The target is PBS lyase, with this sequence: MGSDLRRAAVAALGELGRSDDWRDRADAGHGLAAFAEMPEAVGPLLELVLGPGDTFVTRRTAESLLRRVDRSGLSIVASAMAVADANCSDWIHTAVLDVFGIFATDLDEALRLCEELAQDGDDRIARGARELYEDLTAIDPVLRPVQPDRAVSS

The starting binder is a nanobody, numbered sequentially along its chain: QVQLVETGGGLVQAGGSLRLSCAASGNTSNILTMGWFRQAPGKQRELVAAISDTGYPNYADSVKGRFTISRDNTKGSVYLQMNSLKPEDTAVYYCAAFKRVGRLGSTTYWGRGTQVTVSS

This is the structural model for those sequences.
């Protein structure tokens, strides 16, 4: 997909994200998360994560960003957490549990990325990443890799 | 606090279909992801399919295109439609519900499991 098409898609999804219909806003959050590496998507994504009274929109958007398991998605969630009130932060944490509660490998990668983001030059990202790191350390994932056993491996 | 009851397992020929159902009861508030895991003899339990409370599905690579997970939040039920079954799908299938406990805690509830056997 050419860069003009990607920018047009982000613009269209951004407009969808301003709809009065919460289903449209949730769809926009999901769609925009695929473009989270693009600067044009960051503002619209933050608006959707932090939208007041939009529990489903917040969770869907945060979930979609987190399921990337990469720096772009985590930095946007971290930025949101740095400024979210207690209620919105709780909804973002619901998405964190949903995404990282099953596989230890995804959780470990998220922890590693949050450690890096905690040193980011952007204060919101750095503060939010420290908070997110603390939240992630509280998770006990359902599936963990089998630990190596010296007797088995010899 | 949460009870999960699976139905729909059984014996089926390769290429056949089964539909698994799981109903949650008890204290079902704050259930987030629900899903299906399976365990074959001598193997570790593995994810088959999961679906978040916002409807986001996740599938193991080995079942993509053949299995479909769905969820009815009103009933607290999760379903697994299994098509084009293969002998390697033979396992005990467990329903799981991932529940948020307090602000930062979580716990996982497991069903007793239902046997799926796919004959060649």
């Amino acid at each position: 997909m050419g860069s003009d098409l990607r920018r047009a898609a982000v613009a269209a999804l951004g407009e969808l994200g301003r709809s009065d219909d919460w289903r449209d806003r949730a769809d926009a959050g999901h769609g925009l998360a695929a473009f989270a590496e693009m600067p044009e998507a960051v503002g619209p994504l933050l608006e959707l994560v932090l939208g007041p009274g939009d529990t489903f929109v917040t969770r869907r958007t945060a979930e979609s960003l987190l399921r990337r398991v990469d720096r772009s998605g985590l930095s946007i969630v971290a930025s949101a957490m740095a400024v979210a009130d207690a209620n919105c932060s709780d909804w973002i944490h619901t998405a964190v549990l949903d995404v990282f509660g099953i596989f230890a490998t995804d959780l470990d990668e998220a922890l590693r990325l949050c450690e890096e983001l905690a040193q980011d030059g952007d204060d919101r990202i750095a503060r939010g990443a420290r908070e997110l790191y603390e939240d992630l350390t509280a998770i006990d994932p359902v599936l963990r890799p089998v630990q190596p056993d010296r007797a088995v491996s010899s | 606090q949460v009870q999960l009851v699976e139905t729909g397992g059984g014996l089926v020929q390769a290429g056949g279909s089964l539909r698994l159902s799981c109903a949650a009861s008890g204290n079902t508030s704050n259930i987030l992801t629900m899903g299906w895991f399976r365990q074959a003899p001598g193997k570790q339990r593995e994810l088959v399919a999961a679906i978040s409370d916002t409807g986001y599905p996740n599938y193991a690579d080995s079942v993509k295109g053949r299995f479909t997970i769905s969820r009815d939040n009103t009933k607290g039920s999760v379903y697994l439609q299994m098509n084009s079954l293969k002998p390697e799908d033979t396992a005990v299938y467990y329903c799981a519900a991932f529940k948020r406990v307090g602000r930062l805690g979580s716990t996982t509830y497991w069903g007793r499991g239902t046997q799926v056997t796919v004959s060649s």

All structures and binding outcomes here are computed predictions, not measurements.

The first variant, p.Ser29Phe in the binder's CDR1, is set against the starting design, and its predicted binding is superior. Neither serine nor phenylalanine holds a steady contact with the target. Elsewhere, binder Ser52 now rests against target Asp98 and binder Leu104 against target Asp135, so the effect may be indirect, perhaps through loop shape. This variant becomes the current lead.

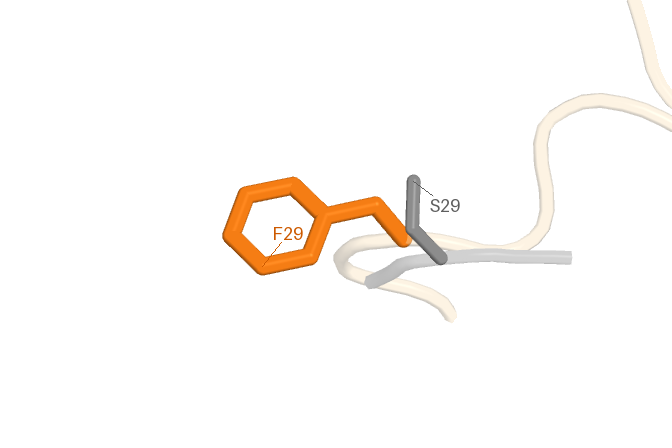
The p.Ser29Phe site, with the old side chain gray and the new one orange; target residues, blue in other close-ups, are too distant to be drawn. In every panel, a dashed line is a polar contact in that particular model; the text follows the consensus of the predictions, so the two can differ.

Combining p.Ser52Arg in CDR2 with p.Phe98Leu in CDR3 gives far lower predicted affinity than the current lead. Arginine forms salt bridges with target Glu63 and Asp98, but also approaches the target's positive Arg60 and Arg67, and binder Thr33 loses its hydrogen bonds to Asp98. Leucine keeps contact with target Gly101 but not Leu97. Repulsion and crowding around the arginine are plausible causes, although the two mutations cannot be separated.

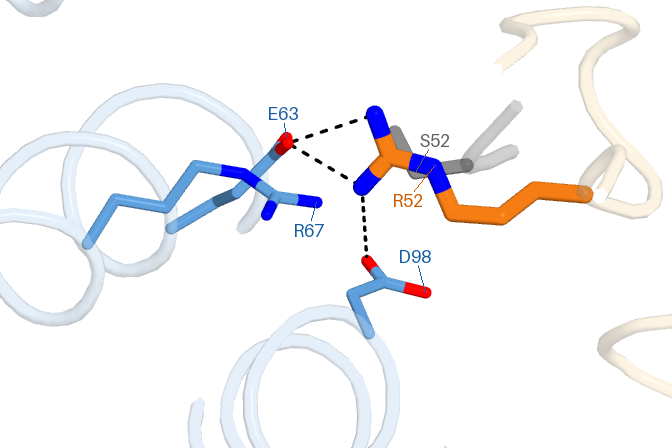
The p.Ser52Arg site with target Glu63, Arg67 and Asp98.

Under p.Asn58Tyr in CDR2, modelled binding is severely impaired. Asparagine only grazes target Arg67 and Phe103, whereas tyrosine packs against Phe103. Other contacts shift both ways: binder Leu47 reaches target Leu143, for example, while binder Gln44 leaves target Val146. These changes do not explain so large a loss.

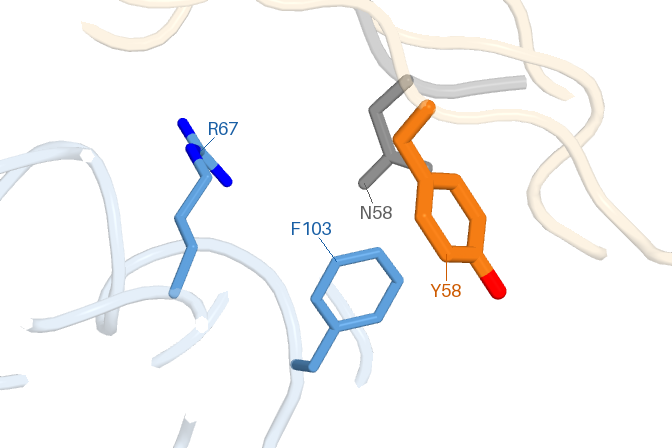
The p.Asn58Tyr site with target Arg67 and Phe103.

The CDR3 mutation p.Arg103Gln looks like a long step backward in the prediction. In the current lead, the arginine hydrogen-bonds to target Ser89 and forms a salt bridge with target Glu131. With the shorter, neutral glutamine, the binder cannot be placed reliably, which suggests that charge and reach matter here.

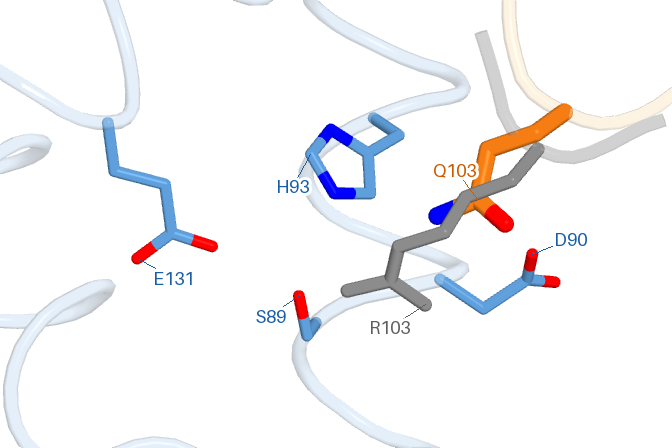
The p.Arg103Gln site with target Ser89, Asp90, His93 and Glu131.

The p.Leu32Phe variant is dropped, as it is predicted to bind far worse. This CDR1 leucine lies against Thr94 and Leu97 on a target helix, and replacing it leaves no trustworthy model of the complex. A rigid aromatic ring may be too bulky for the space.

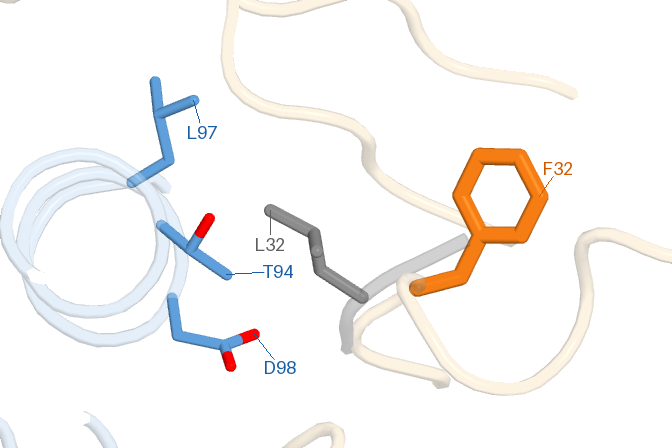
The p.Leu32Phe variant laid onto the earlier design's pose, with target Thr94, Leu97 and Asp98.

When p.Thr54Ser in CDR2 is compared with the current lead, its predicted binding is markedly inferior. Serine keeps the hydrogen bond to target Glu63 but loses threonine's packing against target Phe56, Arg59 and Arg60, and binder Gln44 parts from target Val146. The two side chains differ by one methyl group, which appears to provide important packing.

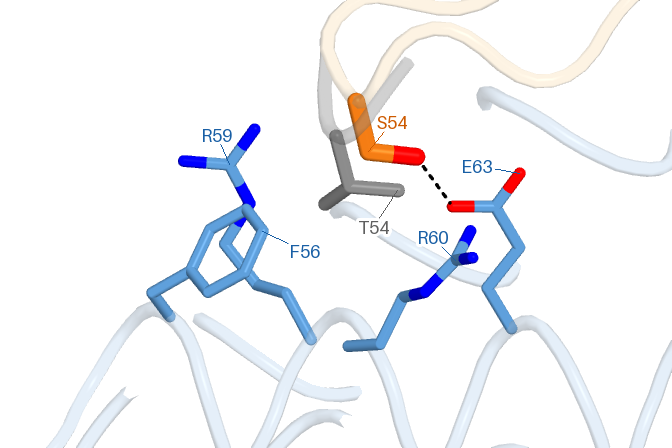
The p.Thr54Ser site with target Phe56, Arg59, Arg60 and Glu63.

For p.Phe98Ile in CDR3, computed affinity is higher. Phenylalanine touches target Leu97 and Gly101, while isoleucine touches Gly101 and Val142, and binder Thr108 also gains contact with Val142. The smaller, branched side chain probably fits better between the target's helix and loop. The mutation joins p.Ser29Phe in the current lead.

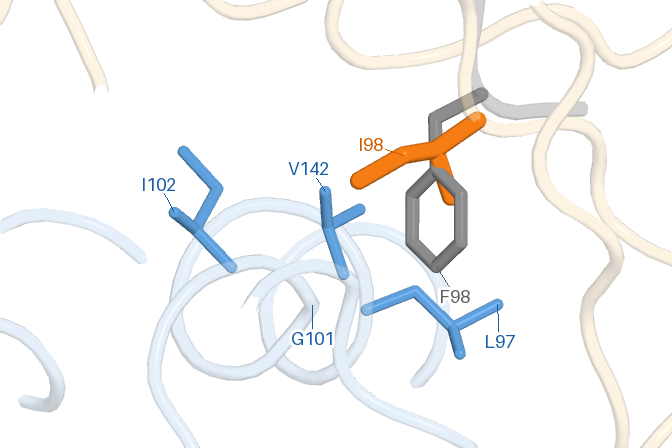
The p.Phe98Ile site with target Leu97, Gly101, Ile102 and Val142.

With p.Leu104Met and p.Ser106Ile together in CDR3, predicted binding is improved. Leucine packs only against target Asp135, but flexible methionine also reaches His93, Val96 and Leu97. Serine merely brushes target Leu97, whereas isoleucine settles against Leu97 and Gly101. Binder Ile98 adds contact with target Ile102. Fuller coverage of this largely nonpolar surface probably helps, though neither mutation can be credited alone. Both enter the current lead.

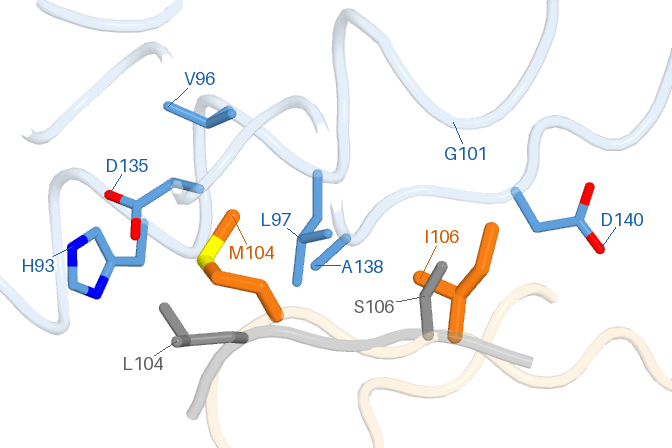
The p.Leu104Met and p.Ser106Ile sites with target His93, Val96, Leu97, Gly101 and Asp135 among the residues drawn.

The pairing of p.Thr33Tyr in CDR1 with p.Ile98Gln in CDR3 looks like a major setback for modelled binding. Tyrosine leans on target Asp98 without threonine's hydrogen bonds, and binder Ser52 loses its contacts with target Glu63 and Asp98. Glutamine keeps target Val142 but exchanges packing against Gly101 and Ile102 for a hydrogen bond to the Gly101 backbone. The broken polar network, the reduced nonpolar contact or both could be responsible.

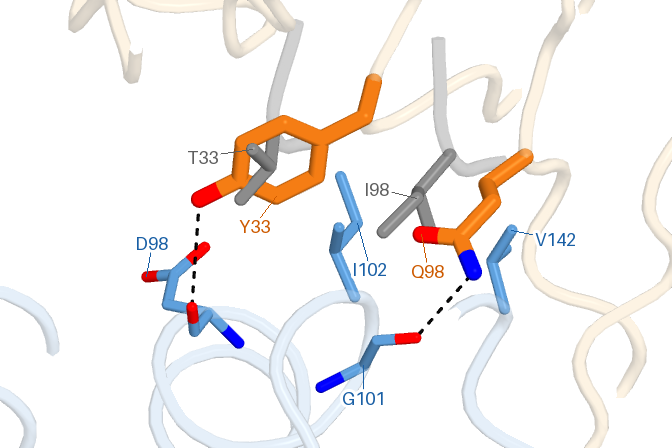
The p.Thr33Tyr and p.Ile98Gln sites with target Asp98, Gly101, Ile102 and Val142.

The CDR3 variant p.Gly105Arg brings no clear gain or loss in predicted binding. Glycine scarcely meets target Leu97, and arginine only skims target Ala138. Despite some packing shifts elsewhere, the position seems peripheral enough to tolerate a large side chain. The current lead is unchanged.

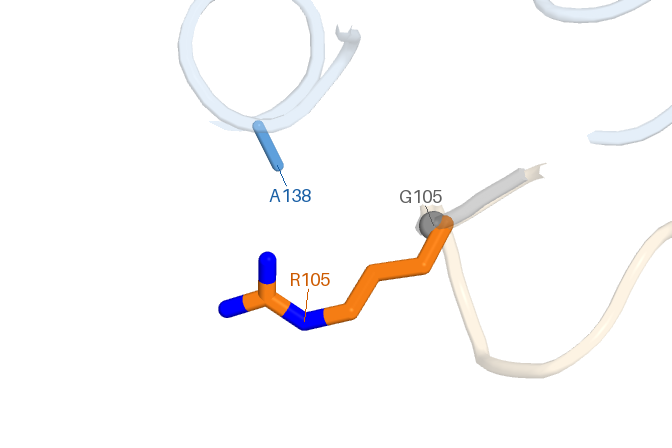
The p.Gly105Arg site with target Ala138.

Set against the current lead, p.Arg100Gln in CDR3 is predicted to be an inferior binder. Glutamine preserves the hydrogen bond to target Thr94 and the packing against Leu97. It loses both the salt bridge to target Asp90 and the hydrogen bond to that residue's backbone, which likely accounts for the decline.

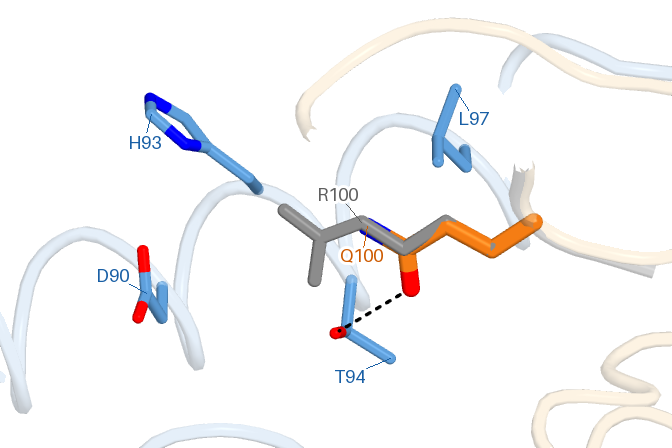
The p.Arg100Gln site with target Asp90, His93, Thr94 and Leu97.

For p.Asp53Asn in CDR2 with p.Thr108Leu in CDR3, expected affinity is lower. Asparagine removes a negative charge near target Asp98 and gains a backbone hydrogen bond to it, but the salt bridge with target Arg59 becomes a simple hydrogen bond. Leucine touches target Val142 as threonine does, while binder Trp110 loses that contact. Either mutation could carry the cost.

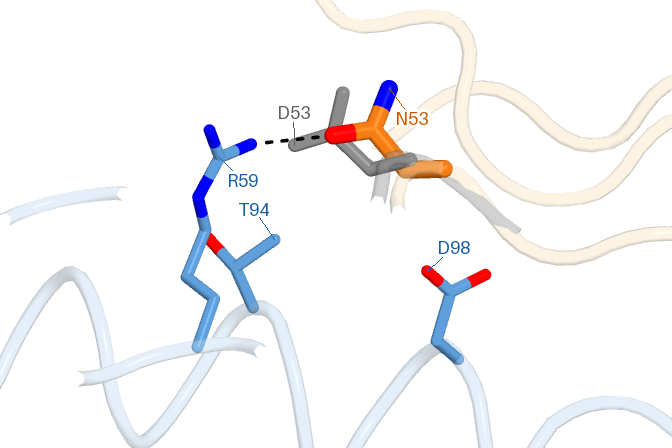
The p.Asp53Asn site with target Arg59, Thr94 and Asp98.

Predicted binding under p.Arg103Tyr is impaired. In the current lead, this CDR3 arginine lies against target His93 and pairs with target Asp135. Tyrosine retains the His93 contact but cannot form the salt bridge. As with glutamine, the result points to a need for positive charge near the target's acidic residues.

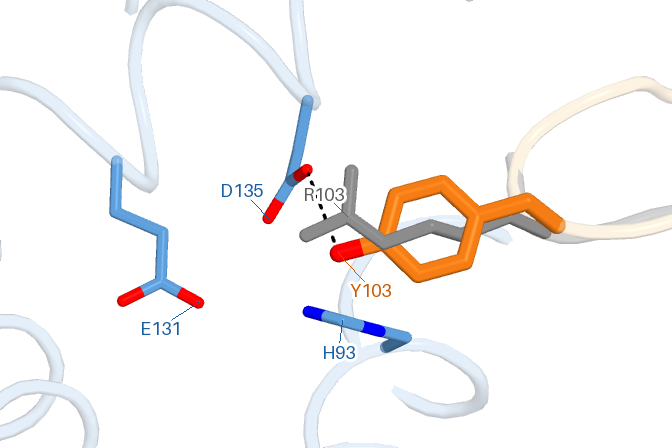
The p.Arg103Tyr site with target His93, Glu131 and Asp135.

Together, p.Asn58Glu in CDR2 and p.Lys99Leu in CDR3 look like a step backward in computed binding. Where asparagine hardly reaches target Phe103, glutamate packs against it and adds a salt bridge to target Arg67. Neither residue at binder position 99 contacts the target steadily, but neighbouring Ile98 loses target Gly101. The contacts offer no clear explanation, and neither mutation is tested alone.

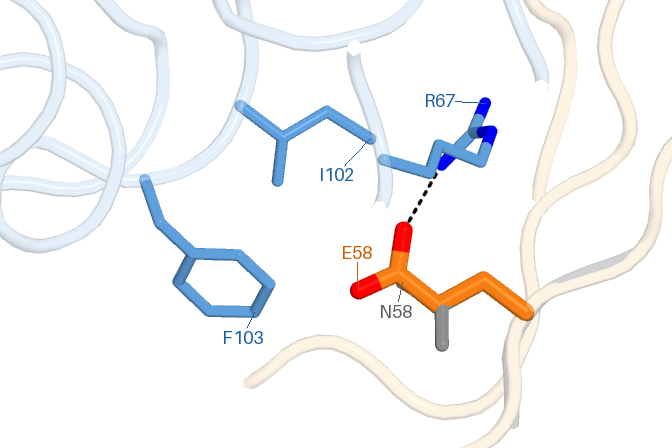
The p.Asn58Glu site with target Arg67, Ile102 and Phe103.

The p.Arg100Tyr variant is discarded, with far weaker predicted binding. The CDR3 arginine engages target Asp90, Thr94 and Leu97, whereas tyrosine yields no dependable binding arrangement. Like glutamine it lacks the positive charge, and its ring may also disturb the contacts that glutamine preserves.

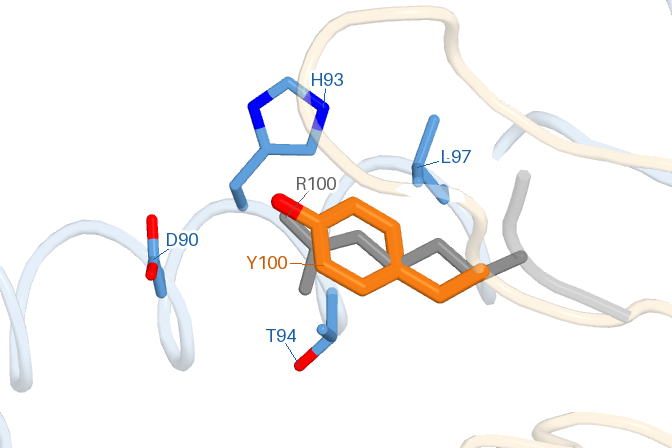
The p.Arg100Tyr site with target Asp90, His93, Thr94 and Leu97.

The best design overall carries p.Ser29Phe, p.Phe98Ile, p.Leu104Met and p.Ser106Ile. It is predicted to bind far better than the starting nanobody, with a confidently modelled interface.

Its sequence is: QVQLVETGGGLVQAGGSLRLSCAASGNTFNILTMGWFRQAPGKQRELVAAISDTGYPNYADSVKGRFTISRDNTKGSVYLQMNSLKPEDTAVYYCAAIKRVGRMGITTYWGRGTQVTVSS

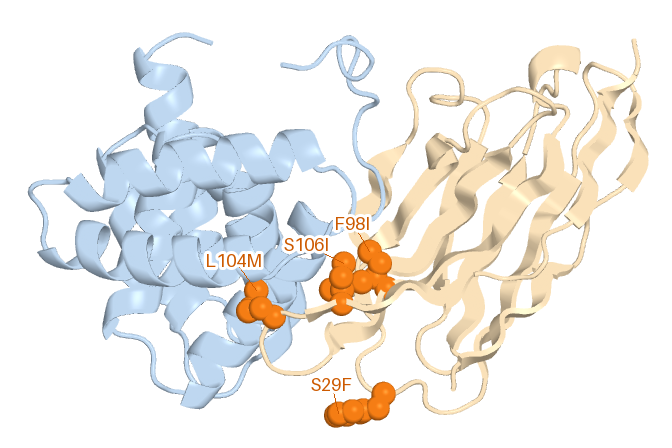
The final complex, with the target pale blue, the binder pale orange and the side chains that differ from the start as orange spheres.

Against this target, the predictions favor a binder that covers the surface around target Val96, Leu97, Gly101, Ile102 and Val142 with nonaromatic hydrophobic side chains: isoleucine at binder position 98, the Met104 and Ile106 pair, and Leu32. Binder Phe29 is also favored, apparently indirectly. Framework residues Phe37, Leu47 and Trp110 pack against the target's loops, though their importance is untested.

Around that surface, the predictions favor arginine at binder positions 100 and 103, facing target Asp90 and Asp135, and threonine at binder position 54, which combines packing with a hydrogen bond to target Glu63. Small hydroxyl side chains at binder positions 33 and 52 and aspartate at 53 also seem worth keeping, although that evidence comes from paired mutations. The changes to avoid are neutralizing either arginine, trimming Thr54 to serine, and placing an aromatic ring at binder position 32 or 58, even where it offers a new contact.